# A minibinder for the helical face of a MerR-type domain

A lone tyrosine sits at this site on a short stretch of helix that also carries a leucine and three arginines, so that hydrophobic surface lies beside positive charge. The target is an HTH merR-type domain-containing protein from Actinomycetes, and the sequence used may be just one domain of it. The binder has 69 residues. All structures and outcomes here come from computation, and no affinity has been measured.

Target sequence: MRPEKKGDPVTSSHVPLRSQRGVYGISVTSELTGIGPQTLRLYERRGLITPTRTGGGTRRYSEDDVARLQKITELVAAGVNLIGIGQILQLEAENAVLAARNAELEQLVRSGVPDRA

Starting binder: SSAAFLRRNFRSPEEAISFFLEHIADDDDDEASAREEDEFLDYLQRHFDGSALAAFFAALRRKEEEAAQ

Co-folded model of the target and the binder:
């Protein structure tokens, strides 16, 4: 059994996953994604990404942010407007959460372990 | 504001984008510059097809790359 020990589930909402931690500055993120710094700030202003900030106010982008930015680029290239992009990203995030919960519940049913509150 | 007026003066998104970047856009990272950019993007998305947004970001990227050289 993988060590899903007491107090430490596979993932925890109060402990950021490594992929959620802000590690990249704006210039490195621009190089990684091909998205210019002004466009990165625009996406943040429009609520499409939410980079963390250092104590000095410097933006830090996570690996999840980079993946999200690449998805935004695909949607822009497909001709989706910014409002539509935001809706798609939100729906995809909600779908992923539901799919993960479904997978967890299916595993519990197969093993005979009731889902505990 | 001037969004409809700008559309009447431009036959393509490329012309509108070039005009905005050359004459209106500001390098300042402040609220006023952000508002002008947002108003222009709203104009662009209303008056041209879905490819216009991609064209804007490509043009903005080129301007940034030229300034860095």
């Amino acid at each position: 059994m993988r060590p899903e020990k007491k107090g430490d589930p596979v993932t925890s909402s109060h402990v950021p996953l490594r992929s959620q931690r802000g590690v990249y500055g704006i210039s490195v993120t621009s190089e990684l994604t091909g998205i210019g710094p002004q466009t990165l700030r625009l996406y943040e202003r429009r609520g499409l990404i939410t980079p963390t900030r250092t104590g000095g106010g410097t933006r830090r982008y996570s690996e999840d942010d980079v993946a999200r930015l690449q998805k935004i680029t695909e949607l822009v290239a497909a001709g989706v407007n910014l409002i539509g992009i935001g809706q798609i990203l939100q729906l995809e995030a909600e779908n992923a959460v539901l799919a993960a919960r479904n997978a967890e519940l299916e595993q519990l049913v197969r093993s005979g372990v009731p889902d505990r509150a | 504001s001037s969004a409809a007026f700008l559309r009447r003066n431009f036959r393509s998104p490329e012309e509108a984008i070039s005009f905005f970047l050359e004459h209106i856009a500001d390098d300042d990272d402040d609220e006023a510059s952000a508002r002008e950019e947002d108003e222009f993007l709203d104009y662009l998305q209303r008056h041209f097809d879905g490819s216009a947004l991609a064209a804007f970001f490509a043009a903005l990227r080129r301007k940034e790359e030229e300034a860095a050289q």

In the starting model, binder Phe57 rests against that tyrosine, Tyr43, and against target Thr39, Leu42 and Val76. Binder Leu53 lies nearby, on target Val76 and Leu82. Acidic residues from the binder's third helix and the loop before it face target Arg41, Arg45 and Arg46, while the fourth helix runs past target Gly36 and Gln38.

Each mutant carries one substitution in the binder and is compared with the incumbent, the best design up to that point.

## Around the rim of the site

Carrying aspartate 29 to tyrosine, the binder is predicted to bind worse than the incumbent. Asp29 sits in the loop, where it lies against target Arg41 and forms a salt bridge with it. Tyrosine keeps the contact and also reaches target Gln38, but it has no charge to offer. The added surface apparently does not make up for losing an acid beside the arginine.

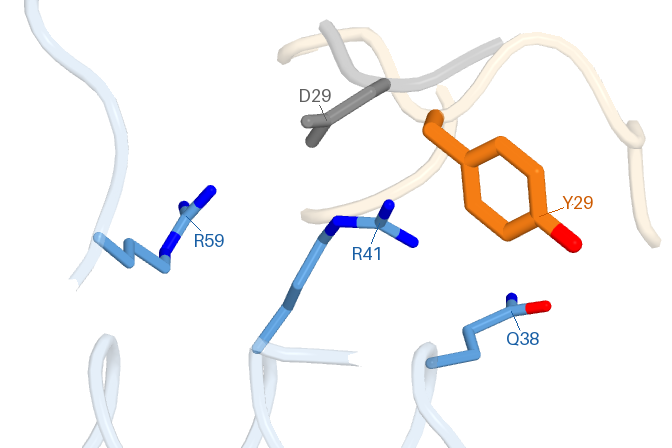
Aspartate 29 to tyrosine near target Gln38, Arg41 and Arg59, with the old side chain in gray, the new one in orange and target residues in blue. In every panel, a dashed line is a polar contact in that particular model; the discussion ignores those that don't recur across predictions.

Set glutamate 64 to glutamine against the incumbent, and the incumbent has a large advantage in predicted binding. Glu64, on the fourth helix, rests on target Gly36 and Gln38 and hydrogen bonds to the Gln38 backbone. Glutamine still touches and hydrogen bonds to Gln38, but the backbone bond and the Gly36 contact are gone. Binder Arg61 also leaves target Ser30 and Gly36 for the backbone of Gly34.

Target Gln38 lies near the start of a helix, where backbone NH groups often lack partners. A well-placed carboxylate suits such a spot better than a neutral amide, which may be why so modest a change costs so much.

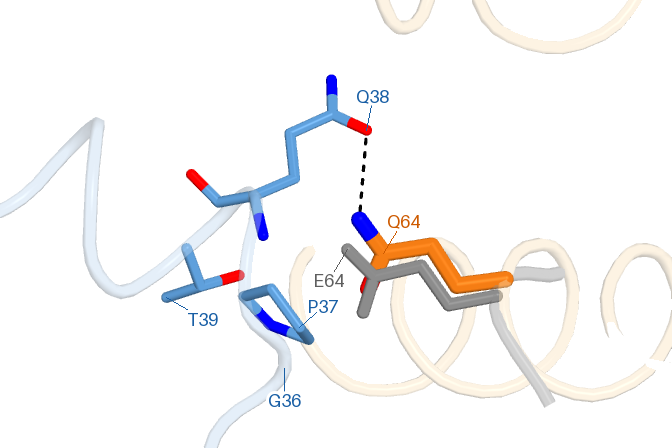
Glutamate 64 to glutamine beside target Gly36, Pro37, Gln38 and Thr39.

The modelled outcome of glutamine 45 to proline is a loss in engagement of the target. From the third helix, binder Gln45 leans on target Asn81 and hydrogen bonds to the backbone of target Leu82. Proline keeps only the Asn81 contact. Its side chain cannot hydrogen bond, and its ring tends to distort a helix, so either effect could contribute.

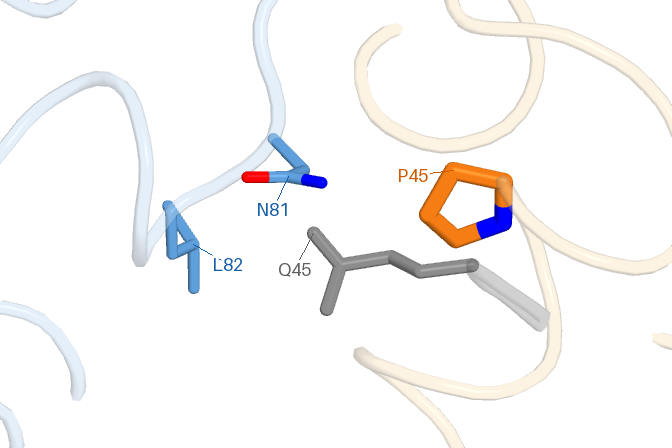
Glutamine 45 to proline next to target Asn81 and Leu82.

Aspartate 38 to asparagine is flagged for a possible loss of predicted affinity. Binder Asp38, also on the third helix, forms salt bridges with target Arg45 and Arg46. Asparagine has nearly the same shape but manages only a hydrogen bond to Arg46, and elsewhere binder Arg61 loses its bond to target Ser30. Because size hardly changes, charge is the likely explanation.

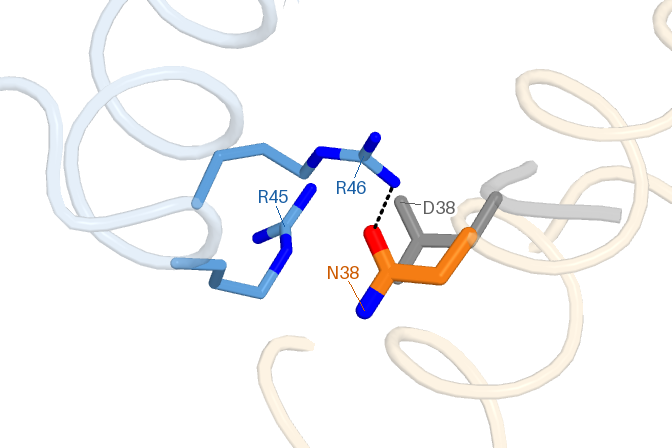
Aspartate 38 to asparagine facing target Arg45 and Arg46.

With leucine 60 to threonine in place, the target is expected to be engaged less well than by the incumbent. Both side chains sit against target Gln38 from the fourth helix, so the contacts do not explain the drop. Threonine offers less hydrophobic surface and is a poorer helix former, and either might matter.

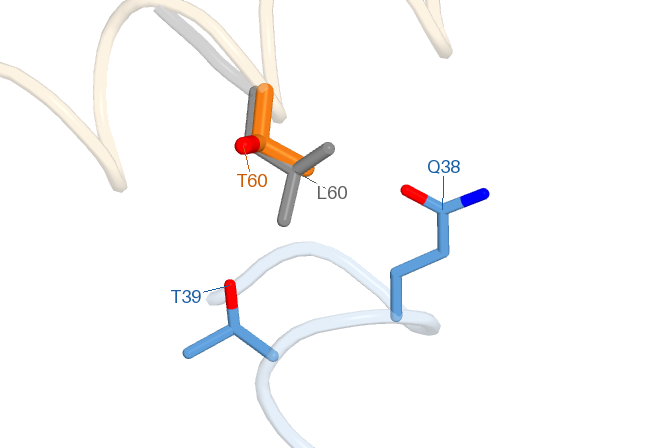
Leucine 60 to threonine near target Gln38 and Thr39.

## The loop and third helix opposite the arginines

Aspartate 27 to leucine has no computed effect on binding to the target. This loop position only grazes target Gln38, whichever residue occupies it. A backbone hydrogen bond appears between binder Asp38 and target Arg46 without changing the outcome. An acid that has no charged partner seems to be dispensable, and the incumbent stays.

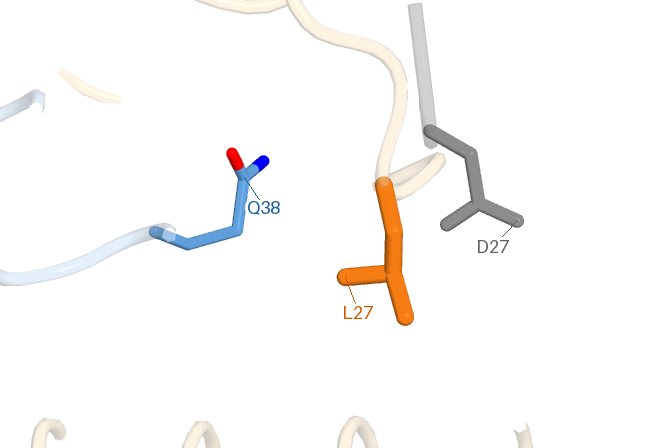
Aspartate 27 to leucine near target Gln38.

Carrying aspartate 29 to glutamate, the binder is predicted to bind better than the incumbent. Glu29 still lies against target Arg41, although it no longer makes the salt bridge. That role passes to its neighbor, binder Asp28, which also settles against target Gln38. Binder Asp38 gains the backbone hydrogen bond to target Arg46 as well.

The longer side chain may let the loop sit more favorably while keeping its negative charge, which tyrosine removes. Notice that the new contacts belong to residues that have not been changed. This mutant becomes the incumbent, and Glu29 is carried forward.

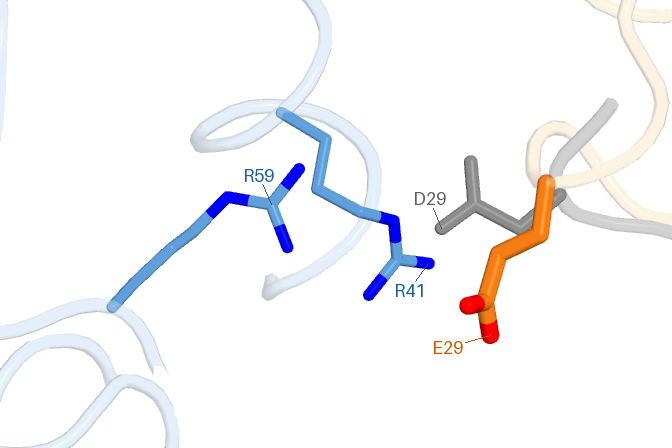
Aspartate 29 to glutamate beside target Arg41 and Arg59.

Between aspartate 38 to methionine and the incumbent, predicted binding favors the incumbent. Methionine preserves the packing and the backbone hydrogen bond with target Arg46, but gives up the salt bridges to target Arg45 and Arg46. A polar replacement and a hydrophobic one both fall short at this position, which points to the charge they both lack.

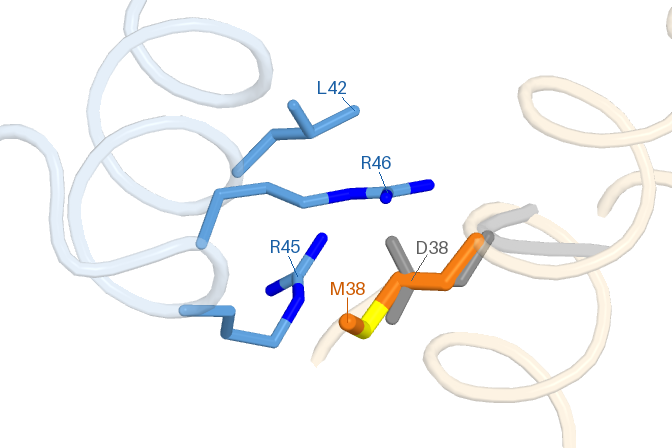
Aspartate 38 to methionine among target Leu42, Arg45 and Arg46.

For leucine 41 to valine, the computed outcome is an improvement in engagement. Binder Leu41, on the third helix, presses on target Leu42, whereas the smaller valine just brushes target Leu42, Arg46 and Leu82. Meanwhile binder Asp28 gains a salt bridge to target Arg45, and binder Glu37 comes to rest on target Gln38.

One reading is that removing bulk lets the neighboring polar groups seat more closely, so less contact at one position can serve the whole interface. This mutant takes over as the incumbent, carrying both Glu29 and Val41.

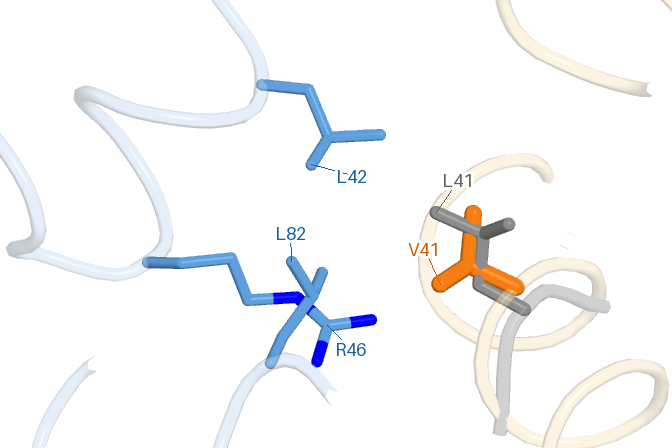
Leucine 41 to valine near target Leu42, Arg46 and Leu82.

Aspartate 28 to glutamate registers as possibly neutral for predicted affinity. In the incumbent, Asp28 touches target Gln38 and Arg41 and pairs with the charges of target Arg41 and Arg45. Glutamate holds no lasting contact with the target, but binder Glu29 picks up a salt bridge to target Arg59. The loop seems able to trade one charge pair for another, and the incumbent is kept.

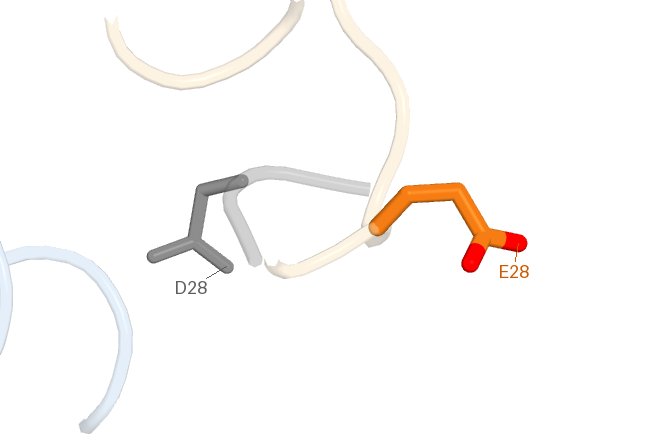
Aspartate 28 to glutamate, with the old binder laid onto the new pose and no target residue close enough to draw.

With aspartate 28 to tyrosine in place, the target is predicted to be engaged far worse than by the incumbent. The mutant yields no reliable bound arrangement, so its contacts cannot be read. Glutamate is tolerated here even without touching the target, so the loss of Asp28's own contacts is not a sufficient explanation. A bulky, neutral ring may fit poorly near the arginines or deprive the loop of useful charge.

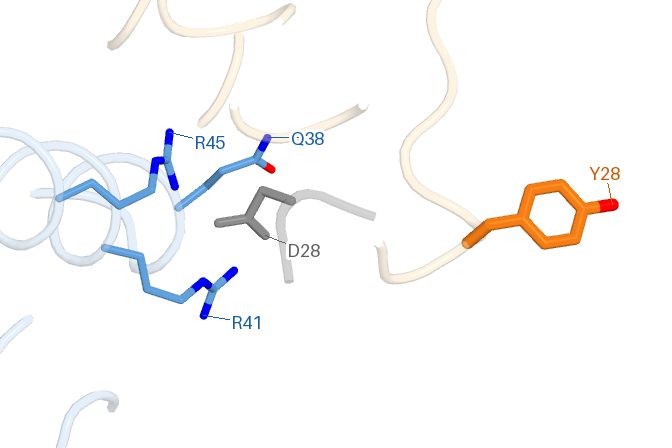
Aspartate 28 to tyrosine, with the mutant laid onto the earlier design's pose beside target Gln38, Arg41 and Arg45.

Glutamate 37 to glutamine makes no appreciable difference to modelled binding. Binder Glu37, on the third helix, lies against target Gln38 and Leu42, hydrogen bonds to Gln38 and forms a salt bridge with target Arg45. Glutamine keeps the Gln38 bond and the Leu42 contact, and meets Arg45 with a hydrogen bond. Binder Glu29 also gains a salt bridge to target Arg41. These exchanges may offset the missing charge, and the incumbent stands.

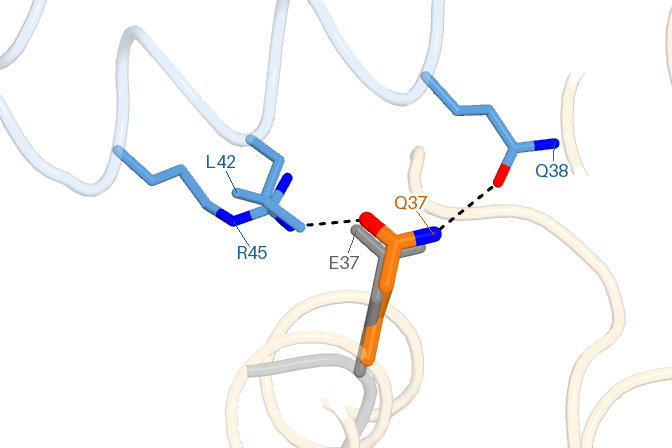
Glutamate 37 to glutamine among target Gln38, Leu42 and Arg45.

## The first and fourth helices

Carrying serine 51 to threonine, the binder is expected to bind much like the incumbent. Although this position is on the fourth helix, neither side chain makes a persistent contact with the target. The extra methyl group presumably has nothing to gain or disturb, and it is not adopted.

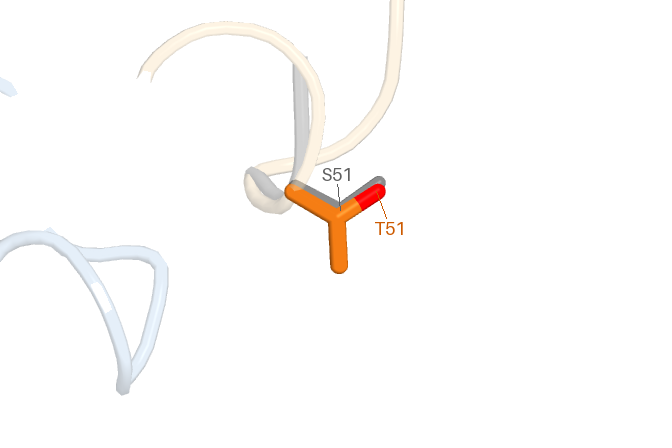
Serine 51 to threonine, with no target residue near enough to draw.

Alanine 4 to serine against the incumbent is a tie in predicted binding. The position belongs to the first helix and stays clear of the target in both models. A small hydroxyl there appears not to matter, so Ala4 remains.

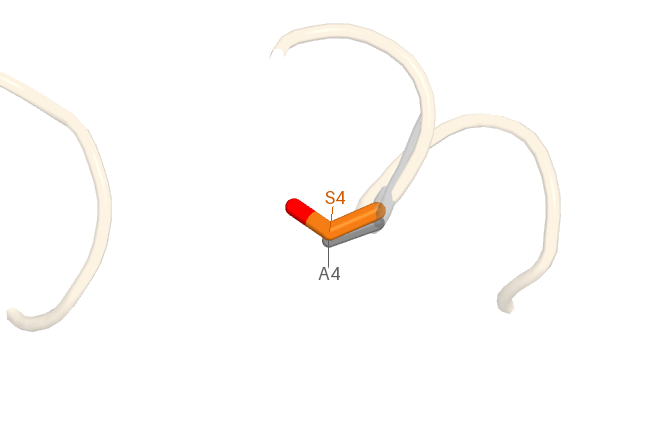
Alanine 4 to serine, with no target residue in drawing range.

The predicted outcome of glutamate 64 to aspartate is a large loss in engagement. In the incumbent, Glu64 lies across target Gly36, Pro37 and Gln38 and bonds to the Gln38 backbone. Aspartate, shorter by one methylene, only skims these residues and loses the bond. Glutamine has the length without the charge, and aspartate the charge without the length. Together they suggest that this spot needs both.

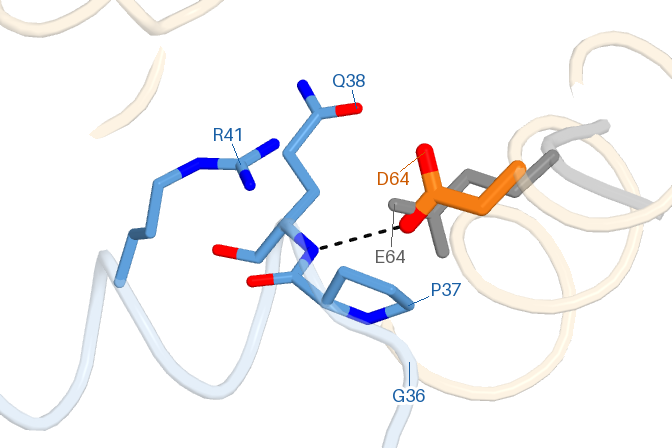
Glutamate 64 to aspartate beside target Gly36, Pro37, Gln38 and Arg41.

## The surface around target Gln38 and Arg41

Glutamate 29 to leucine is marked as a possible loss in computed affinity. Leucine rests on target Arg41 as glutamate does, but binder Asp28 loses its contact with target Gln38 and both its packing and its salt bridge with Arg41. Leucine and tyrosine each do worse than the acid they replace. Negative charge at position 29 therefore seems useful in this basic neighborhood, even without a salt bridge of its own.

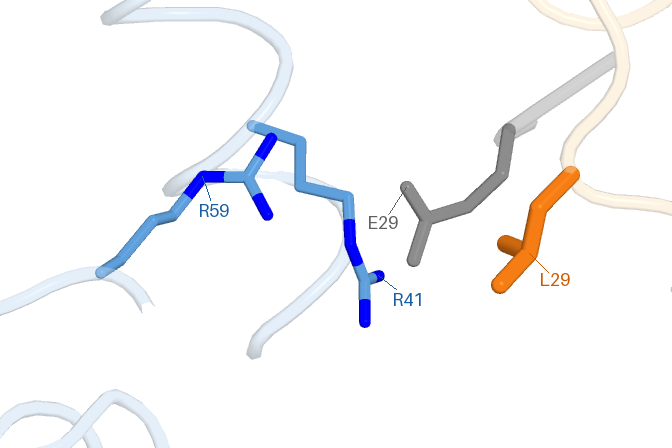
Glutamate 29 to leucine near target Arg41 and Arg59.

With glutamate 37 to phenylalanine in place, the target is predicted to be engaged about as well as by the incumbent. The ring lies on target Gln38 and Leu42, but the hydrogen bond to Gln38 and the salt bridge to target Arg45 disappear. The loop also rearranges. Binder Asp27 takes over the Gln38 contact and the target Arg41 salt bridge from Asp28, while binder Glu29 pairs with target Arg59.

All three residues examined at position 37 touch target Leu42, so covering that surface may matter more than charge. The incumbent is retained.

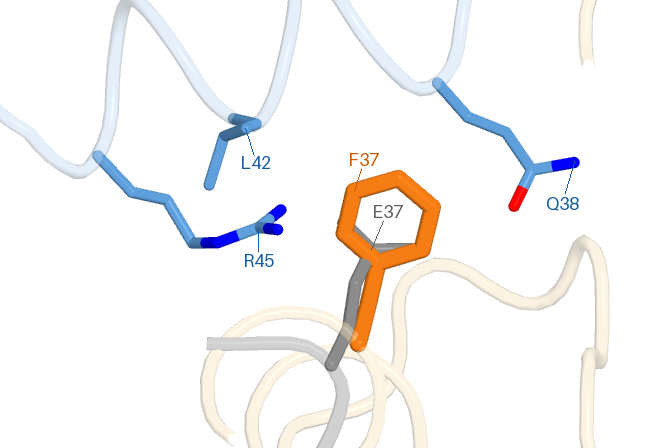
Glutamate 37 to phenylalanine against target Gln38, Leu42 and Arg45.

## The whole interface

The best design overall combines aspartate 29 to glutamate with leucine 41 to valine. It is predicted to bind far better than the starting binder, and its interface is modelled with confidence.

Final binder: SSAAFLRRNFRSPEEAISFFLEHIADDDEDEASAREEDEFVDYLQRHFDGSALAAFFAALRRKEEEAAQ

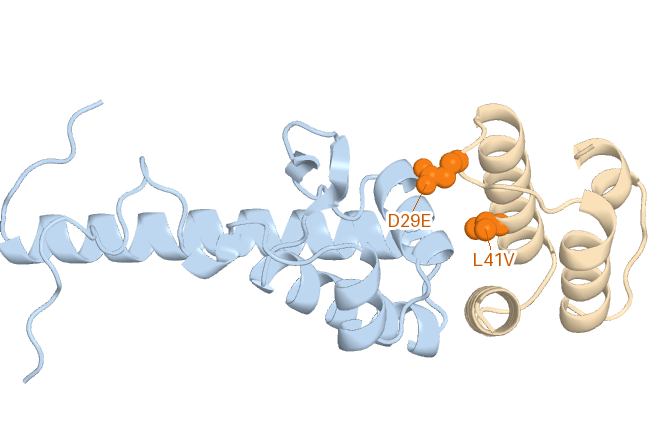
The final complex, with the target in pale blue, the binder in pale orange and the side chains that differ from the start as orange spheres.

The predictions favor a binder with acids in specific places. Binder position 64 needs the reach and charge of glutamate to meet the backbone of target Gln38, and both glutamine and aspartate are costly there. Position 38 should keep its aspartate facing target Arg45 and Arg46. The loop does best with glutamate at 29 and either acid at 28, near the target's arginines.

Among the uncharged positions, the models prefer glutamine to proline at binder position 45, where it bonds to the backbone of target Leu82. They prefer leucine to threonine at 60, against target Gln38, and valine to leucine at 41, beside target Leu42. Binder Phe57 and Leu53 cover the hydrophobic patch, and binder Asp42 pairs with target Arg46, although no mutant tests their contribution. Positions 4, 27, 37 and 51 tolerate the substitutions examined.

What the predictions disfavor is neutralizing binder positions 29, 38 or 64, shortening the side chain at 64, placing tyrosine at 28 or 29, and putting proline at 45 in the third helix.